# Substitutions in an antibody Fv against a DUF202 protein

The target was a DUF202 domain-containing protein from Luteitalea sp.: MNRTLLLFWLRRFAIIFVSAGLGLGLVERAQQGSAASYASVVAWSALAAGVAASLATYWAYKRSCALPPRSSDGKS

The starting Fv, with its heavy and light chains each numbered sequentially, was: VH: QVQLKQSGPGLVQPGGSLSITCTVSGFSLTGYAVHWVRQSPGKGLEWLGVIDLDGFADYNTPFTSRLSINKDNSKSQVFFKMNSLQSNDTAIYYCARDANIIDDYLLYWGQGTLVTVSA VL: DIQMTQSPVILSVSPGERVSFSCRASQSVSNNLHWYQQRTNGSPRLLIKYANQLVSGIPSRFSGSGSGTDFTLSINSVESEDIADYYCQQSKFGSLTFGAGTKLELK

Predicted structure:
Amino acid sequence: MNRTLLLFWLRRFAIIFVSAGLGLGLVERAQQGSAASYASVVAWSALAAGVAASLATYWAYKRSCALPPRSSDGKS
Amino acid sequence: QVQLKQSGPGLVQPGGSLSITCTVSGFSLTGYAVHWVRQSPGKGLEWLGVIDLDGFADYNTPFTSRLSINKDNSKSQVFFKMNSLQSNDTAIYYCARDANIIDDYLLYWGQGTLVTVSA
Amino acid sequence: DIQMTQSPVILSVSPGERVSFSCRASQSVSNNLHWYQQRTNGSPRLLIKYANQLVSGIPSRFSGSGSGTDFTLSINSVESEDIADYYCQQSKFGSLTFGAGTKLELK
């Protein structure tokens, strides 16, 4: 596993997970009060963070690959 | 056209500091990581570290205490600084770009900077 | 720590001969093994990525094989411009690690 790639993904996952968790957690608390259950909040936050981090990583990769073999596509 | 151009050769006294600037063109530092590798007669090619797309650096273990890599994306420059140099740090220092965020083989290399540490 | 061992240290061949370079890893690196050429006074130049994939612009006389711990770079008909040092590099384990190199020279 490329360590740089893993750290790039993990930074995005962590930011999104915390942000989504706080937002969804506040909504859960507001809707359920002291009866709030945060298992679903954690699950949805992890899913959203995983998807978002993976898309961000994929887009960075696609941008890297988009450059290449153009104008000087000499058959060497 | 991708290019990495390094600042010129250095003469460093023992215990001194080394600074090399790698100026890149033909790509954005926000899209690719830049690695540093040195080449010496004693140890051959030796990976020193990398600065990633986000500006976070990762260093080879023996160098973590004395190596700092930074960059300025707007100037297309990567800055290499190493402290406490000794005679066995005499080498040619290279900056090199990875292929992409997934593949970390080194596709484009700078011209190298000869650094001599003399008593 | 992973060690990359290249052998032999020096290869002496005549133009037109086939030559093979050996690289052995102390642990399996799967196919995460890359080959570089470095001519005198030049920077390293990537030849082969992922053990056997020829890089665009590299002559087809170069080829790579192997997986796990044992890898081979081959030139099927050596030309004078192939005189250089050749290095293997692993990318599976955190740090990038290079072999000590094999020098190719003409007889």
């Amino acid at each position: 596993m490329n360590r740089t790639l893993l750290l790039f993904w993990l930074r995005r996952f962590a930011i999104i997970f915390v942000s989504a968790g706080l937002g969804l957690g506040l909504v859960e608390r507001a809707q359920q009060g002291s009866a709030a259950s945060y298992a679903s909040v954690v699950a949805w936050s992890a899913l959203a963070a995983g998807v978002a981090a993976s898309l961000a990583t994929y887009w960075a990769y696609k941008r890297s690959c988009a450059l290449p073999p153009r104008s000087s596509d000499g058959k060497s | 056209q991708v290019q990495l151009k390094q600042s010129g050769p250095g003469l460093v006294q023992p215990g001194g500091s080394l600074s090399i600037t790698c100026t890149v063109s033909g790509f954005s530092l926000t899209g690719y990581a830049v690695h540093w590798v040195r080449q010496s007669p004693g140890k051959g090619l030796e990976w020193l570290g990398v600065i990633d797309l986000d500006g976070f650096a990762d260093y080879n273990t023996p160098f973590t205490s004395r190596l700092s890599i930074n960059k300025d994306n707007s100037k297309s420059q990567v800055f290499f600084k190493m402290n406490s140099l000794q005679s066995n740090d005499t080498a040619i220092y290279y900056c090199a770009r990875d292929a992409n965020i997934i593949d970390d083989y080194l596709l484009y290399w700078g011209q190298g900077t000869l650094v001599t540490v003399s008593a | 720590d992973i060690q990359m061992t290249q052998s032999p240290v020096i290869l002496s061949v005549s133009p037109g001969e086939r030559v093979s370079f050996s690289c052995r890893a102390s642990q399996s690196v799967s196919n995460n093994l890359h080959w570089y050429q470095q001519r005198t006074n030049g920077s390293p130049r990537l030849l082969i990525k992922y053990a056997n994939q020829l890089v665009s612009g590299i002559p087809s006389r170069f080829s790579g094989s192997g997986s796990g711990t044992d890898f081979t770079l081959s030139i099927n008909s050596v030309e004078s411009e192939d005189i250089a040092d050749y290095y293997c590099q692993q990318s599976k384990f955190g740090s990038l690690t290079f072999g000590a190199g094999t020098k190719l020279e003409l007889k």

Every structure here was predicted, and every effect reflects a computed assessment of the interface rather than a measurement.

1. The first design carried heavy I102Y, in CDR-H3. The isoleucine had rested against target L5 and Y61, with a backbone hydrogen bond to target N2. This design was predicted to bind more tightly than the start and became the template, the basis for further substitutions. The tyrosine kept L5 and Y61, reached target T57 and hydrogen-bonded to the backbone of target Y58. Its larger ring and hydroxyl probably outweighed the losses: heavy 101 and 102 both gave up their bonds to N2, and heavy I101 left target A60.

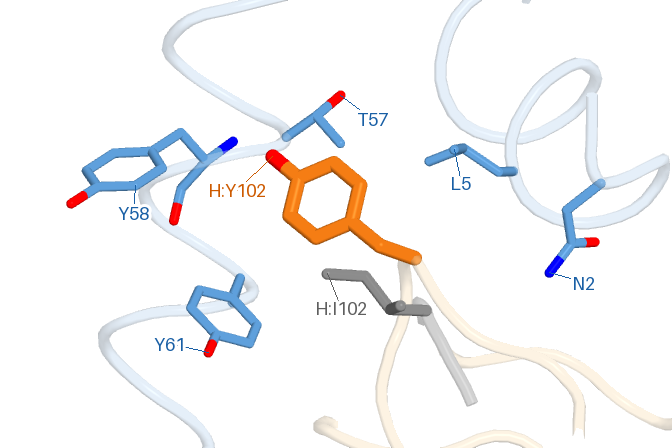
Heavy I102Y, with the old side chain in gray, the new one in orange, and target N2, L5, T57, Y58 and Y61 in blue. In every panel, a dashed line is a polar contact in that particular model; the discussion ignores those that don't recur across predictions.

2. Heavy Y32S, D54E and A99K came together. Y32 had touched target S64, D54 had lain against target F8 and formed salt bridges with target R11 and R12, and A99 had no lasting contact. The calculation strongly disfavored the design, and the template stayed. No reliable binding arrangement emerged. A longer acid may have fitted the arginines poorly, although losing a ring or adding a charge at the base of CDR-H3 could also have been responsible.

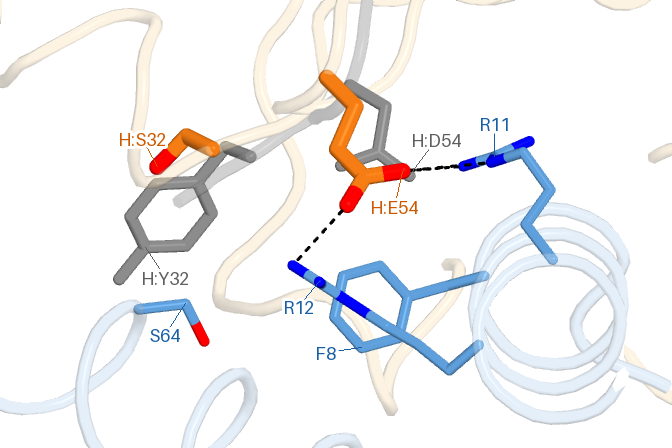
Heavy D54E and Y32S, with target F8, R11, R12 and S64.

3. Three neighbors in CDR-H3 changed through heavy Y102D, D103T and D104N. The tyrosine had engaged target L5, T57, Y58 and Y61, while D103 grazed target N2 and D104 sat against it. The design came out far behind the template in the prediction and could not be placed with confidence. Putting a charge on a largely nonpolar patch was a plausible cause, though it was not tested separately.

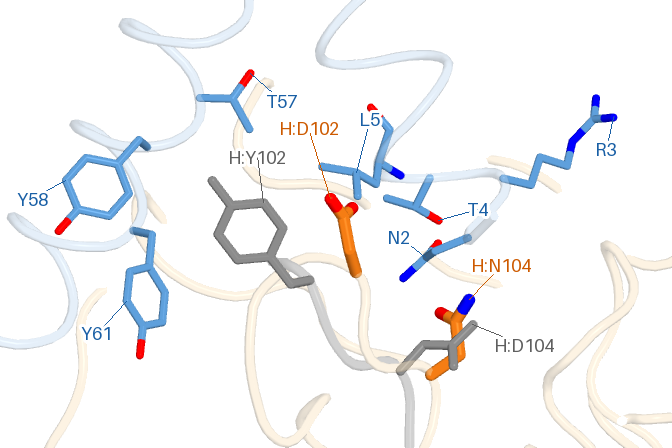
Heavy Y102D and D104N laid onto the template's pose, with target residues including N2, L5, T57 and Y61.

4. Next were heavy S28M, Y32H and D58N. S28 had no regular partner, Y32 touched target S64, and D58 formed a salt bridge with target R3. The design outperformed the template in silico and replaced it. H32 still met S64, and N58 still met R3 without the charge pairing. The pose shifted, so that heavy I101 regained its backbone bond to target N2 and reached target T57, while heavy D52 left target T4. This reseating may explain the gain, but no single substitution could be credited.

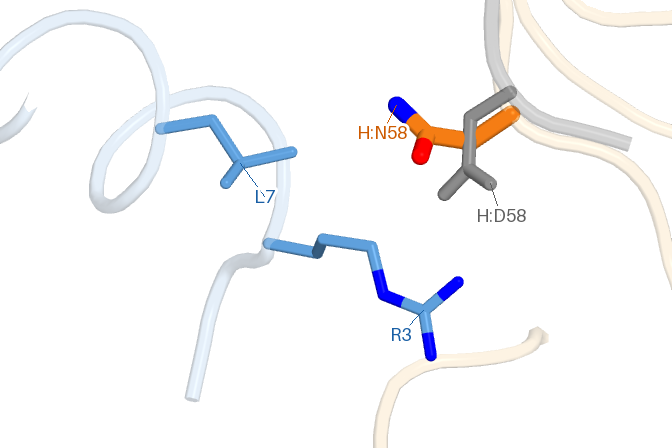
Heavy D58N, with target R3 and L7.

5. Heavy M28S and D54E were combined with light G94L. M28 had no stable contact, D54 met target F8, R11 and R12, and light G94 brushed target M1 and R3. Predicted binding was much weaker than the template's, and the geometry of the complex was uncertain. Design 2 had also contained D54E, which suggested that the shorter acid suited this site, although other substitutions accompanied it both times.

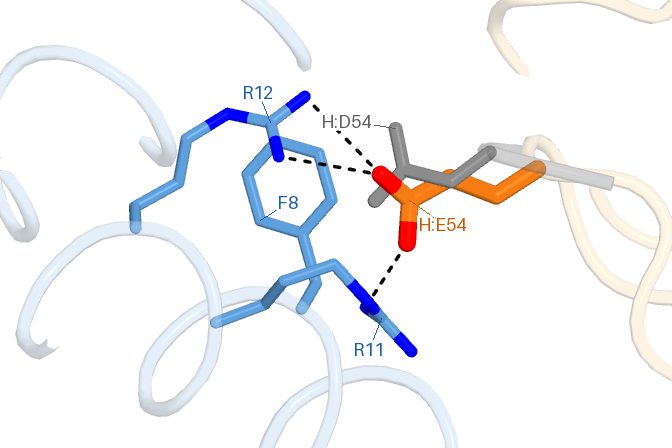
Heavy D54E, with target F8, R11 and R12.

6. Heavy L29Y was made alone, at a CDR-H1 position with no consistent target contact. The design underperformed badly in silico and yielded no dependable pose. The residue at this position usually points into the antibody and anchors the loop, so a bulkier tyrosine may have disturbed the shape of the binding surface from beneath.

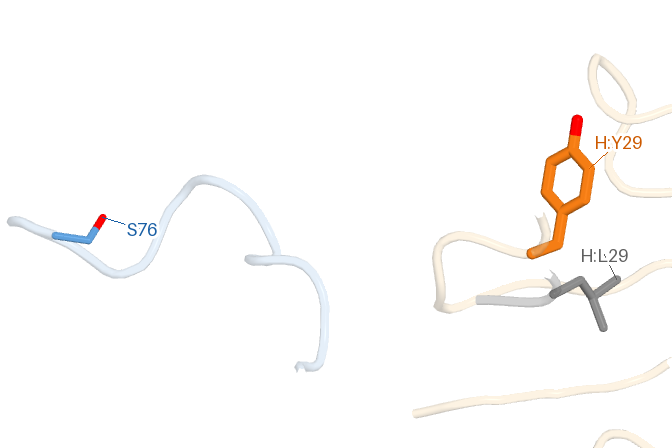
Heavy L29Y, with target S76.

7. Light K92T changed a CDR-L3 residue whose backbone was hydrogen-bonded to the backbone of target M1. The design came out about level in the prediction, and the template kept its lysine. The threonine made no lasting contact with the target. Apparently neither the lysine side chain nor the bond to the target's first residue contributed much.

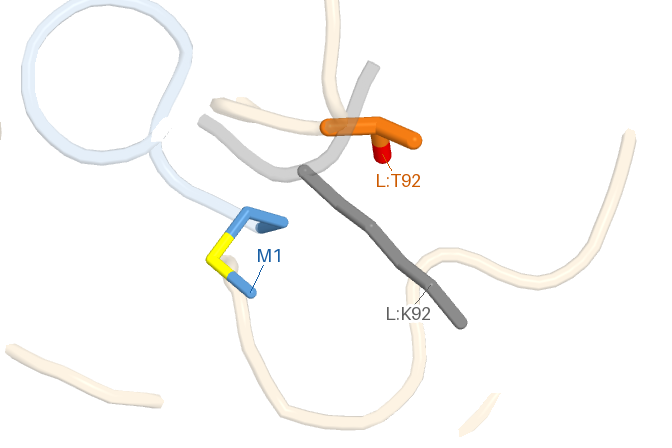
Light K92T, with target M1.

8. This design joined heavy L29H, N100M and D104T. L29 had no steady partner on the target, N100 lay against target Y61, and D104 against target N2. It was heavily disfavored by the calculation, which left its placement unresolved. As in design 6, replacing the leucine may have unsettled CDR-H1, but the two CDR-H3 substitutions could have contributed as well.

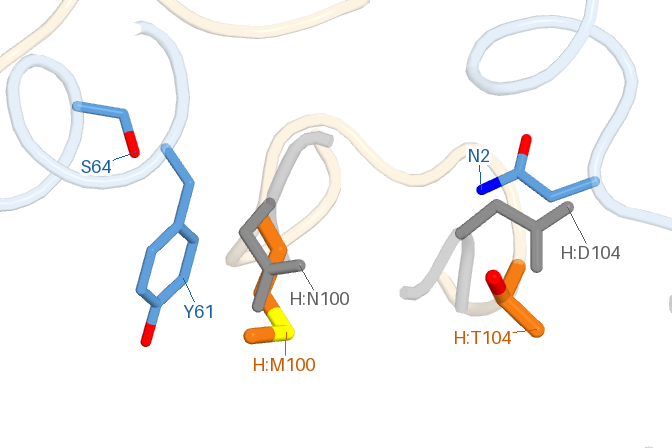
Heavy N100M and D104T overlaid on the template's pose, with target N2, Y61 and S64.

9. Heavy M28S, Y102A and D103N followed. M28 lacked a regular contact, and D103 only skimmed target N2. In this template Y102 met target L5, T57 and Y61 and made hydrogen bonds with target N2 and Y58. The design was predicted to bind far more weakly. Alanine kept the backbone bond to N2 and the contact with Y61, but lost L5, T57 and Y58. Elsewhere, CDR-H3 gained contacts with target A60 and S64, while heavy N58, I101 and D104 lost their packing against target R3, T57 and N2, respectively. The missing tyrosine was the likeliest cause, given design 1.

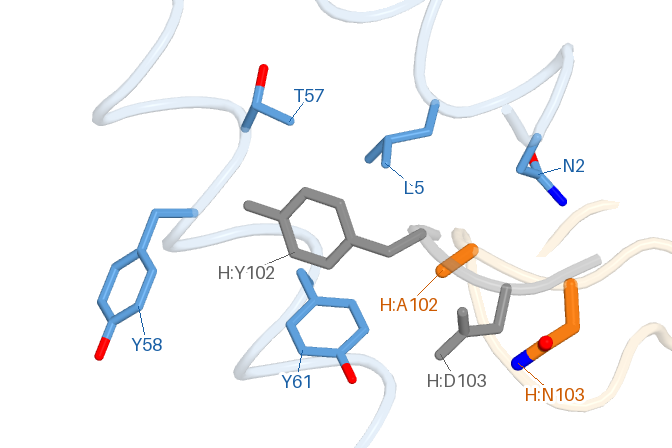
Heavy Y102A and D103N, with target N2, L5, T57, Y58 and Y61.

10. Heavy L53N and D103N were paired with light G94Y. L53 had leaned on target F8, whereas D103 made only glancing contact with target N2, as light G94 did with target M1 and R3. In the prediction this design fell far behind the template, without a settled binding mode. A polar asparagine would be a poor partner for the F8 ring, though the three effects could not be separated.

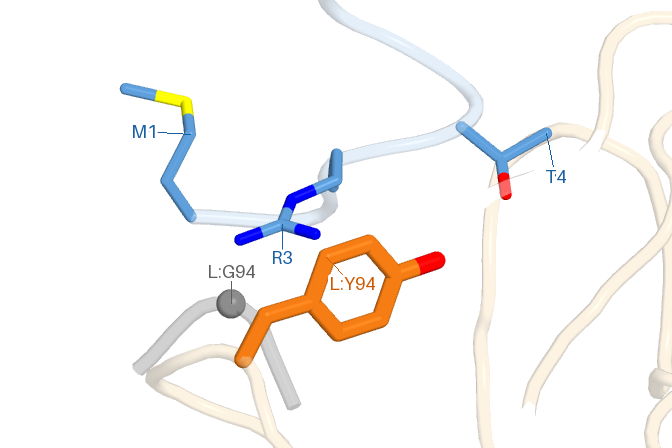
Light G94Y laid onto the template's pose, with target M1, R3 and T4.

11. Heavy G26A added a methyl group at the start of CDR-H1, where the glycine had no persistent target contact. The calculation neither favored nor disfavored it, so the template was unchanged. The alanine also found no stable partner, and the loop seemed able to accommodate a small side chain here.

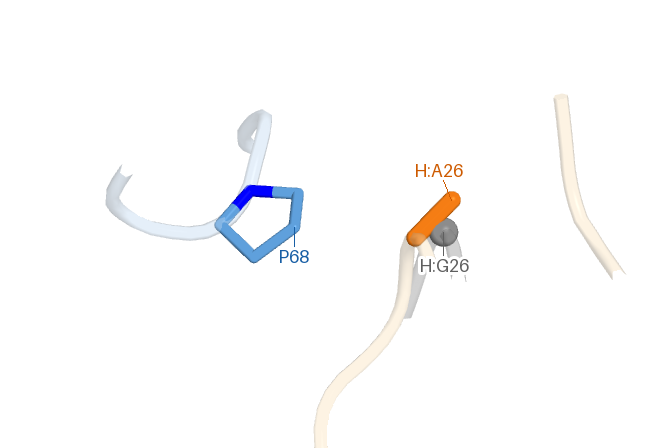
Heavy G26A, with target P68.

12. Heavy G31L came with light F93I and G94Y. Heavy G31 had just reached target S64, light F93 had no lasting contact, and light G94 grazed target M1 and R3. The design came out ahead in the prediction and became the template. Heavy L31 now lay against target R63 and S64, light Y94 against target N2 and R3, and light I93 brushed M1. Heavy A33, V50 and D52 also closed around target T4. Replacing the glycines probably filled space at the edges of the interface, though the credit belonged to the set. Light G94Y had also been in design 10, making the heavy substitutions the stronger suspects there.

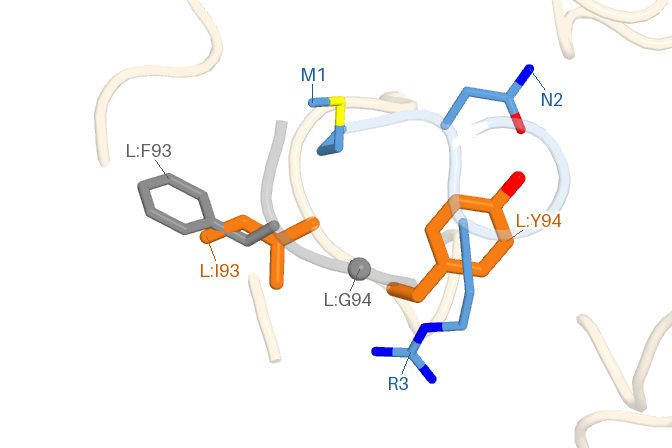
Light G94Y and F93I, with target M1, N2 and R3.

13. Heavy G26Q, D52E and F56Y were introduced together. G26 had no regular contact, D52 touched target T4 and formed a salt bridge with target R11, and F56 lay along that same arginine. The design greatly underperformed the new template in silico, and no trustworthy complex was obtained. Glutamate preserved the charge, so its extra length may have been a problem beside T4. The other two substitutions could not be excluded.

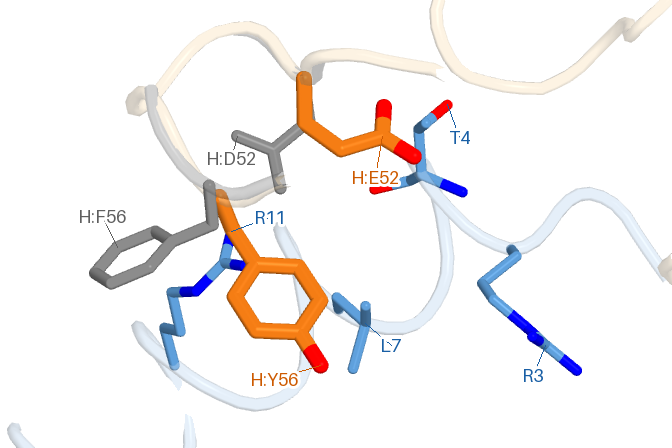
Heavy D52E and F56Y superimposed on the template's pose, with target R3, T4, L7 and R11.

14. Heavy L31I and D52P were combined with light Y94F. L31 had contacted target R63 and S64, D52 target T4 and R11, and light Y94 target N2 and R3. Much weaker binding was predicted, with the antibody's position left in doubt. Proline was the most drastic of the three changes, since it removed the acid facing R11 and could have strained CDR-H2, so it seemed the most probable cause.

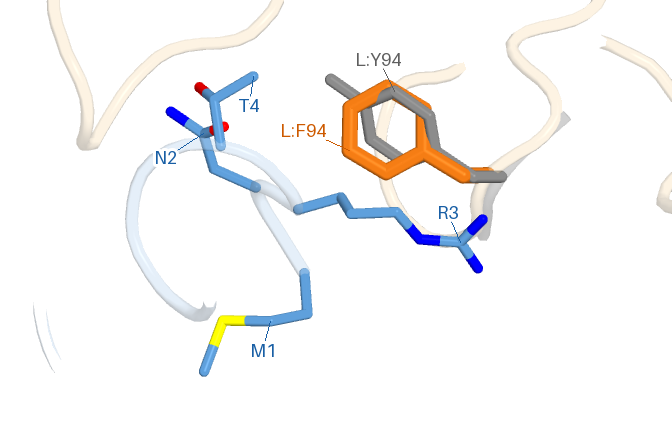
Light Y94F laid onto the template's pose, with target M1, N2, R3 and T4.

15. Heavy D52N, on its own, exchanged the acid that met target T4 and R11 for an amide of nearly the same size. The calculation disfavored it by a wide margin and gave no convincing pose. Because the shape barely changed, the negative charge and its salt bridge to R11 were probably what mattered. Together with designs 13 and 14, this pointed to a need for aspartate in particular.

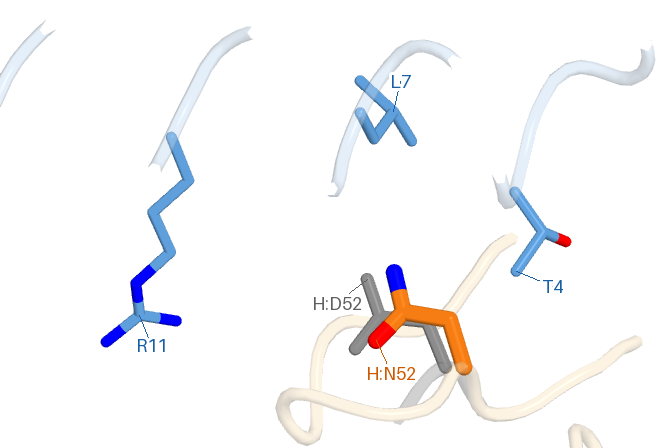
Heavy D52N, with target T4, L7 and R11.

16. Heavy F56W, N58D and D104P altered residues that had rested against target R11, R3 and N2, respectively. The design came out behind the template in the prediction. Tryptophan stayed on R11, proline stayed on N2, and D58 restored the salt bridge to R3. Heavy I101 gained target L5 and light Y94 hydrogen-bonded to target T4, but heavy A33, V50 and D52 all lost their packing against T4. That looser fit may have cost more than the new interactions returned.

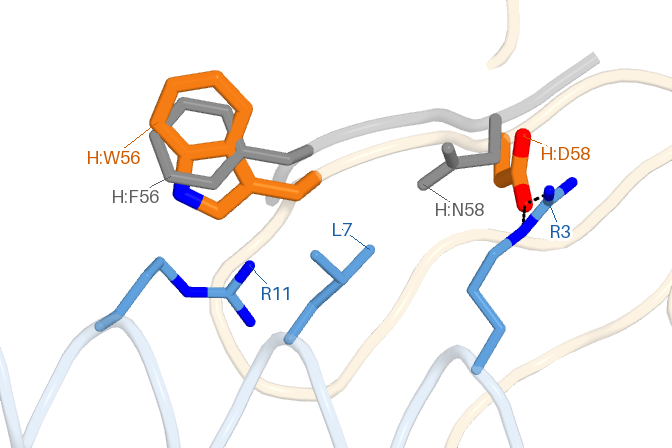
Heavy N58D and F56W, with target R3, L7 and R11.

17. Heavy I101P and D104G were joined by light K92S. I101 had touched target F8, T57 and Y61 and bonded through its backbone to target N2. D104 also met N2, and light K92 made a backbone bond with target M1. The design was predicted to bind far more weakly than the template, and its orientation was unclear. Proline lacks a backbone amide hydrogen and glycine adds flexibility, so CDR-H3 may have lost its shape. The light substitution seemed less suspect after design 7.

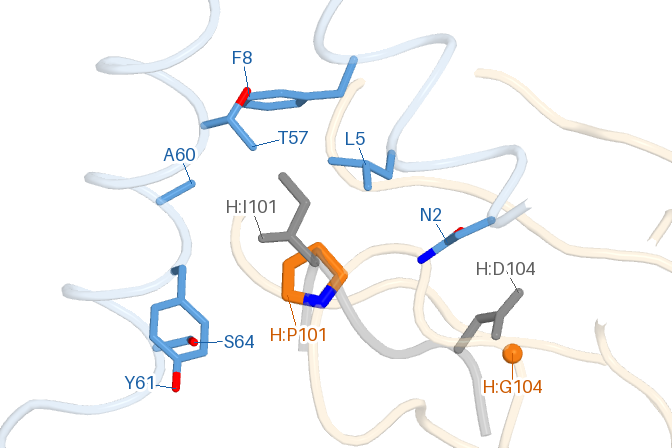
Heavy I101P and D104G overlaid on the template's pose, with target residues including N2, F8, T57 and Y61.

18. Heavy F27W enlarged a CDR-H1 ring that had no sustained contact with the target. In silico, the design underperformed the template severely. Tryptophan found no target partner either, yet heavy A33 and V50 lost target T4, and heavy I101 lost its backbone bond to target N2. In exchange, I101 reached target L5, and hydrogen bonds formed from heavy D104 to N2 and from light Y94 to T4. An indirect effect on loop packing was plausible, but the contacts did not explain the size of the drop.

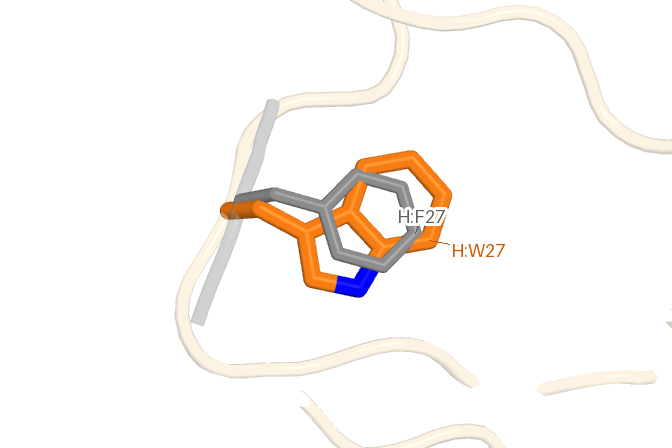
Heavy F27W, with the template laid onto the new pose and no target residue near enough to draw.

The best overall was design 12, which was predicted to bind far more tightly than the start and had a confidently modelled interface. It carried heavy S28M, G31L, Y32H, D58N and I102Y, together with light F93I and G94Y.

Its sequence was: VH: QVQLKQSGPGLVQPGGSLSITCTVSGFMLTLHAVHWVRQSPGKGLEWLGVIDLDGFANYNTPFTSRLSINKDNSKSQVFFKMNSLQSNDTAIYYCARDANIYDDYLLYWGQGTLVTVSA VL: DIQMTQSPVILSVSPGERVSFSCRASQSVSNNLHWYQQRTNGSPRLLIKYANQLVSGIPSRFSGSGSGTDFTLSINSVESEDIADYYCQQSKIYSLTFGAGTKLELK

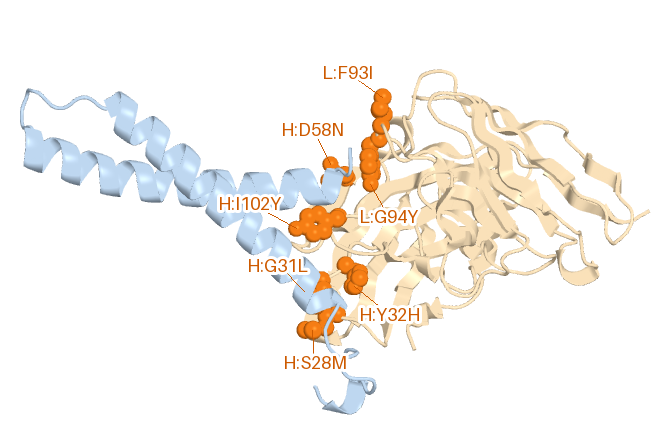
The whole final complex, with the target in pale blue, the binder in pale orange and the side chains that differ from the start as orange spheres.

Against this target, the predictions favored an interface carried by two heavy-chain loops. In CDR-H3, they favored large, mostly nonpolar side chains: I101 and Y102 covered the helical surface formed by target L5, F8, T57 and Y61, with their backbones bonded to target N2. Tyrosine at heavy 102, which also reached the backbone of target Y58, was the only gain traced to a single substitution. In CDR-H2, they favored short acids at heavy 52 and 54 facing target R11 and R12, flanked by hydrophobic heavy L53 and F56. The evidence for aspartate was direct at 52 and only suggestive at 54.

At the edges, the calculation favored a combination that put leucine at heavy 31, beside target R63 and S64, and tyrosine at light 94, beside target N2 and R3. Close packing around target T4 accompanied that gain, whereas a salt bridge to R3 and the backbone bond to target M1 appeared dispensable.

The predictions argued against neutralizing heavy D52 and against enlarging heavy F27 or L29, which probably supported CDR-H1 from within. With less certainty, because these substitutions came in groups, they also argued against lengthening either CDR-H2 acid, making heavy 53 polar, placing a small or charged residue at heavy 102, and putting proline at heavy 52 or 101.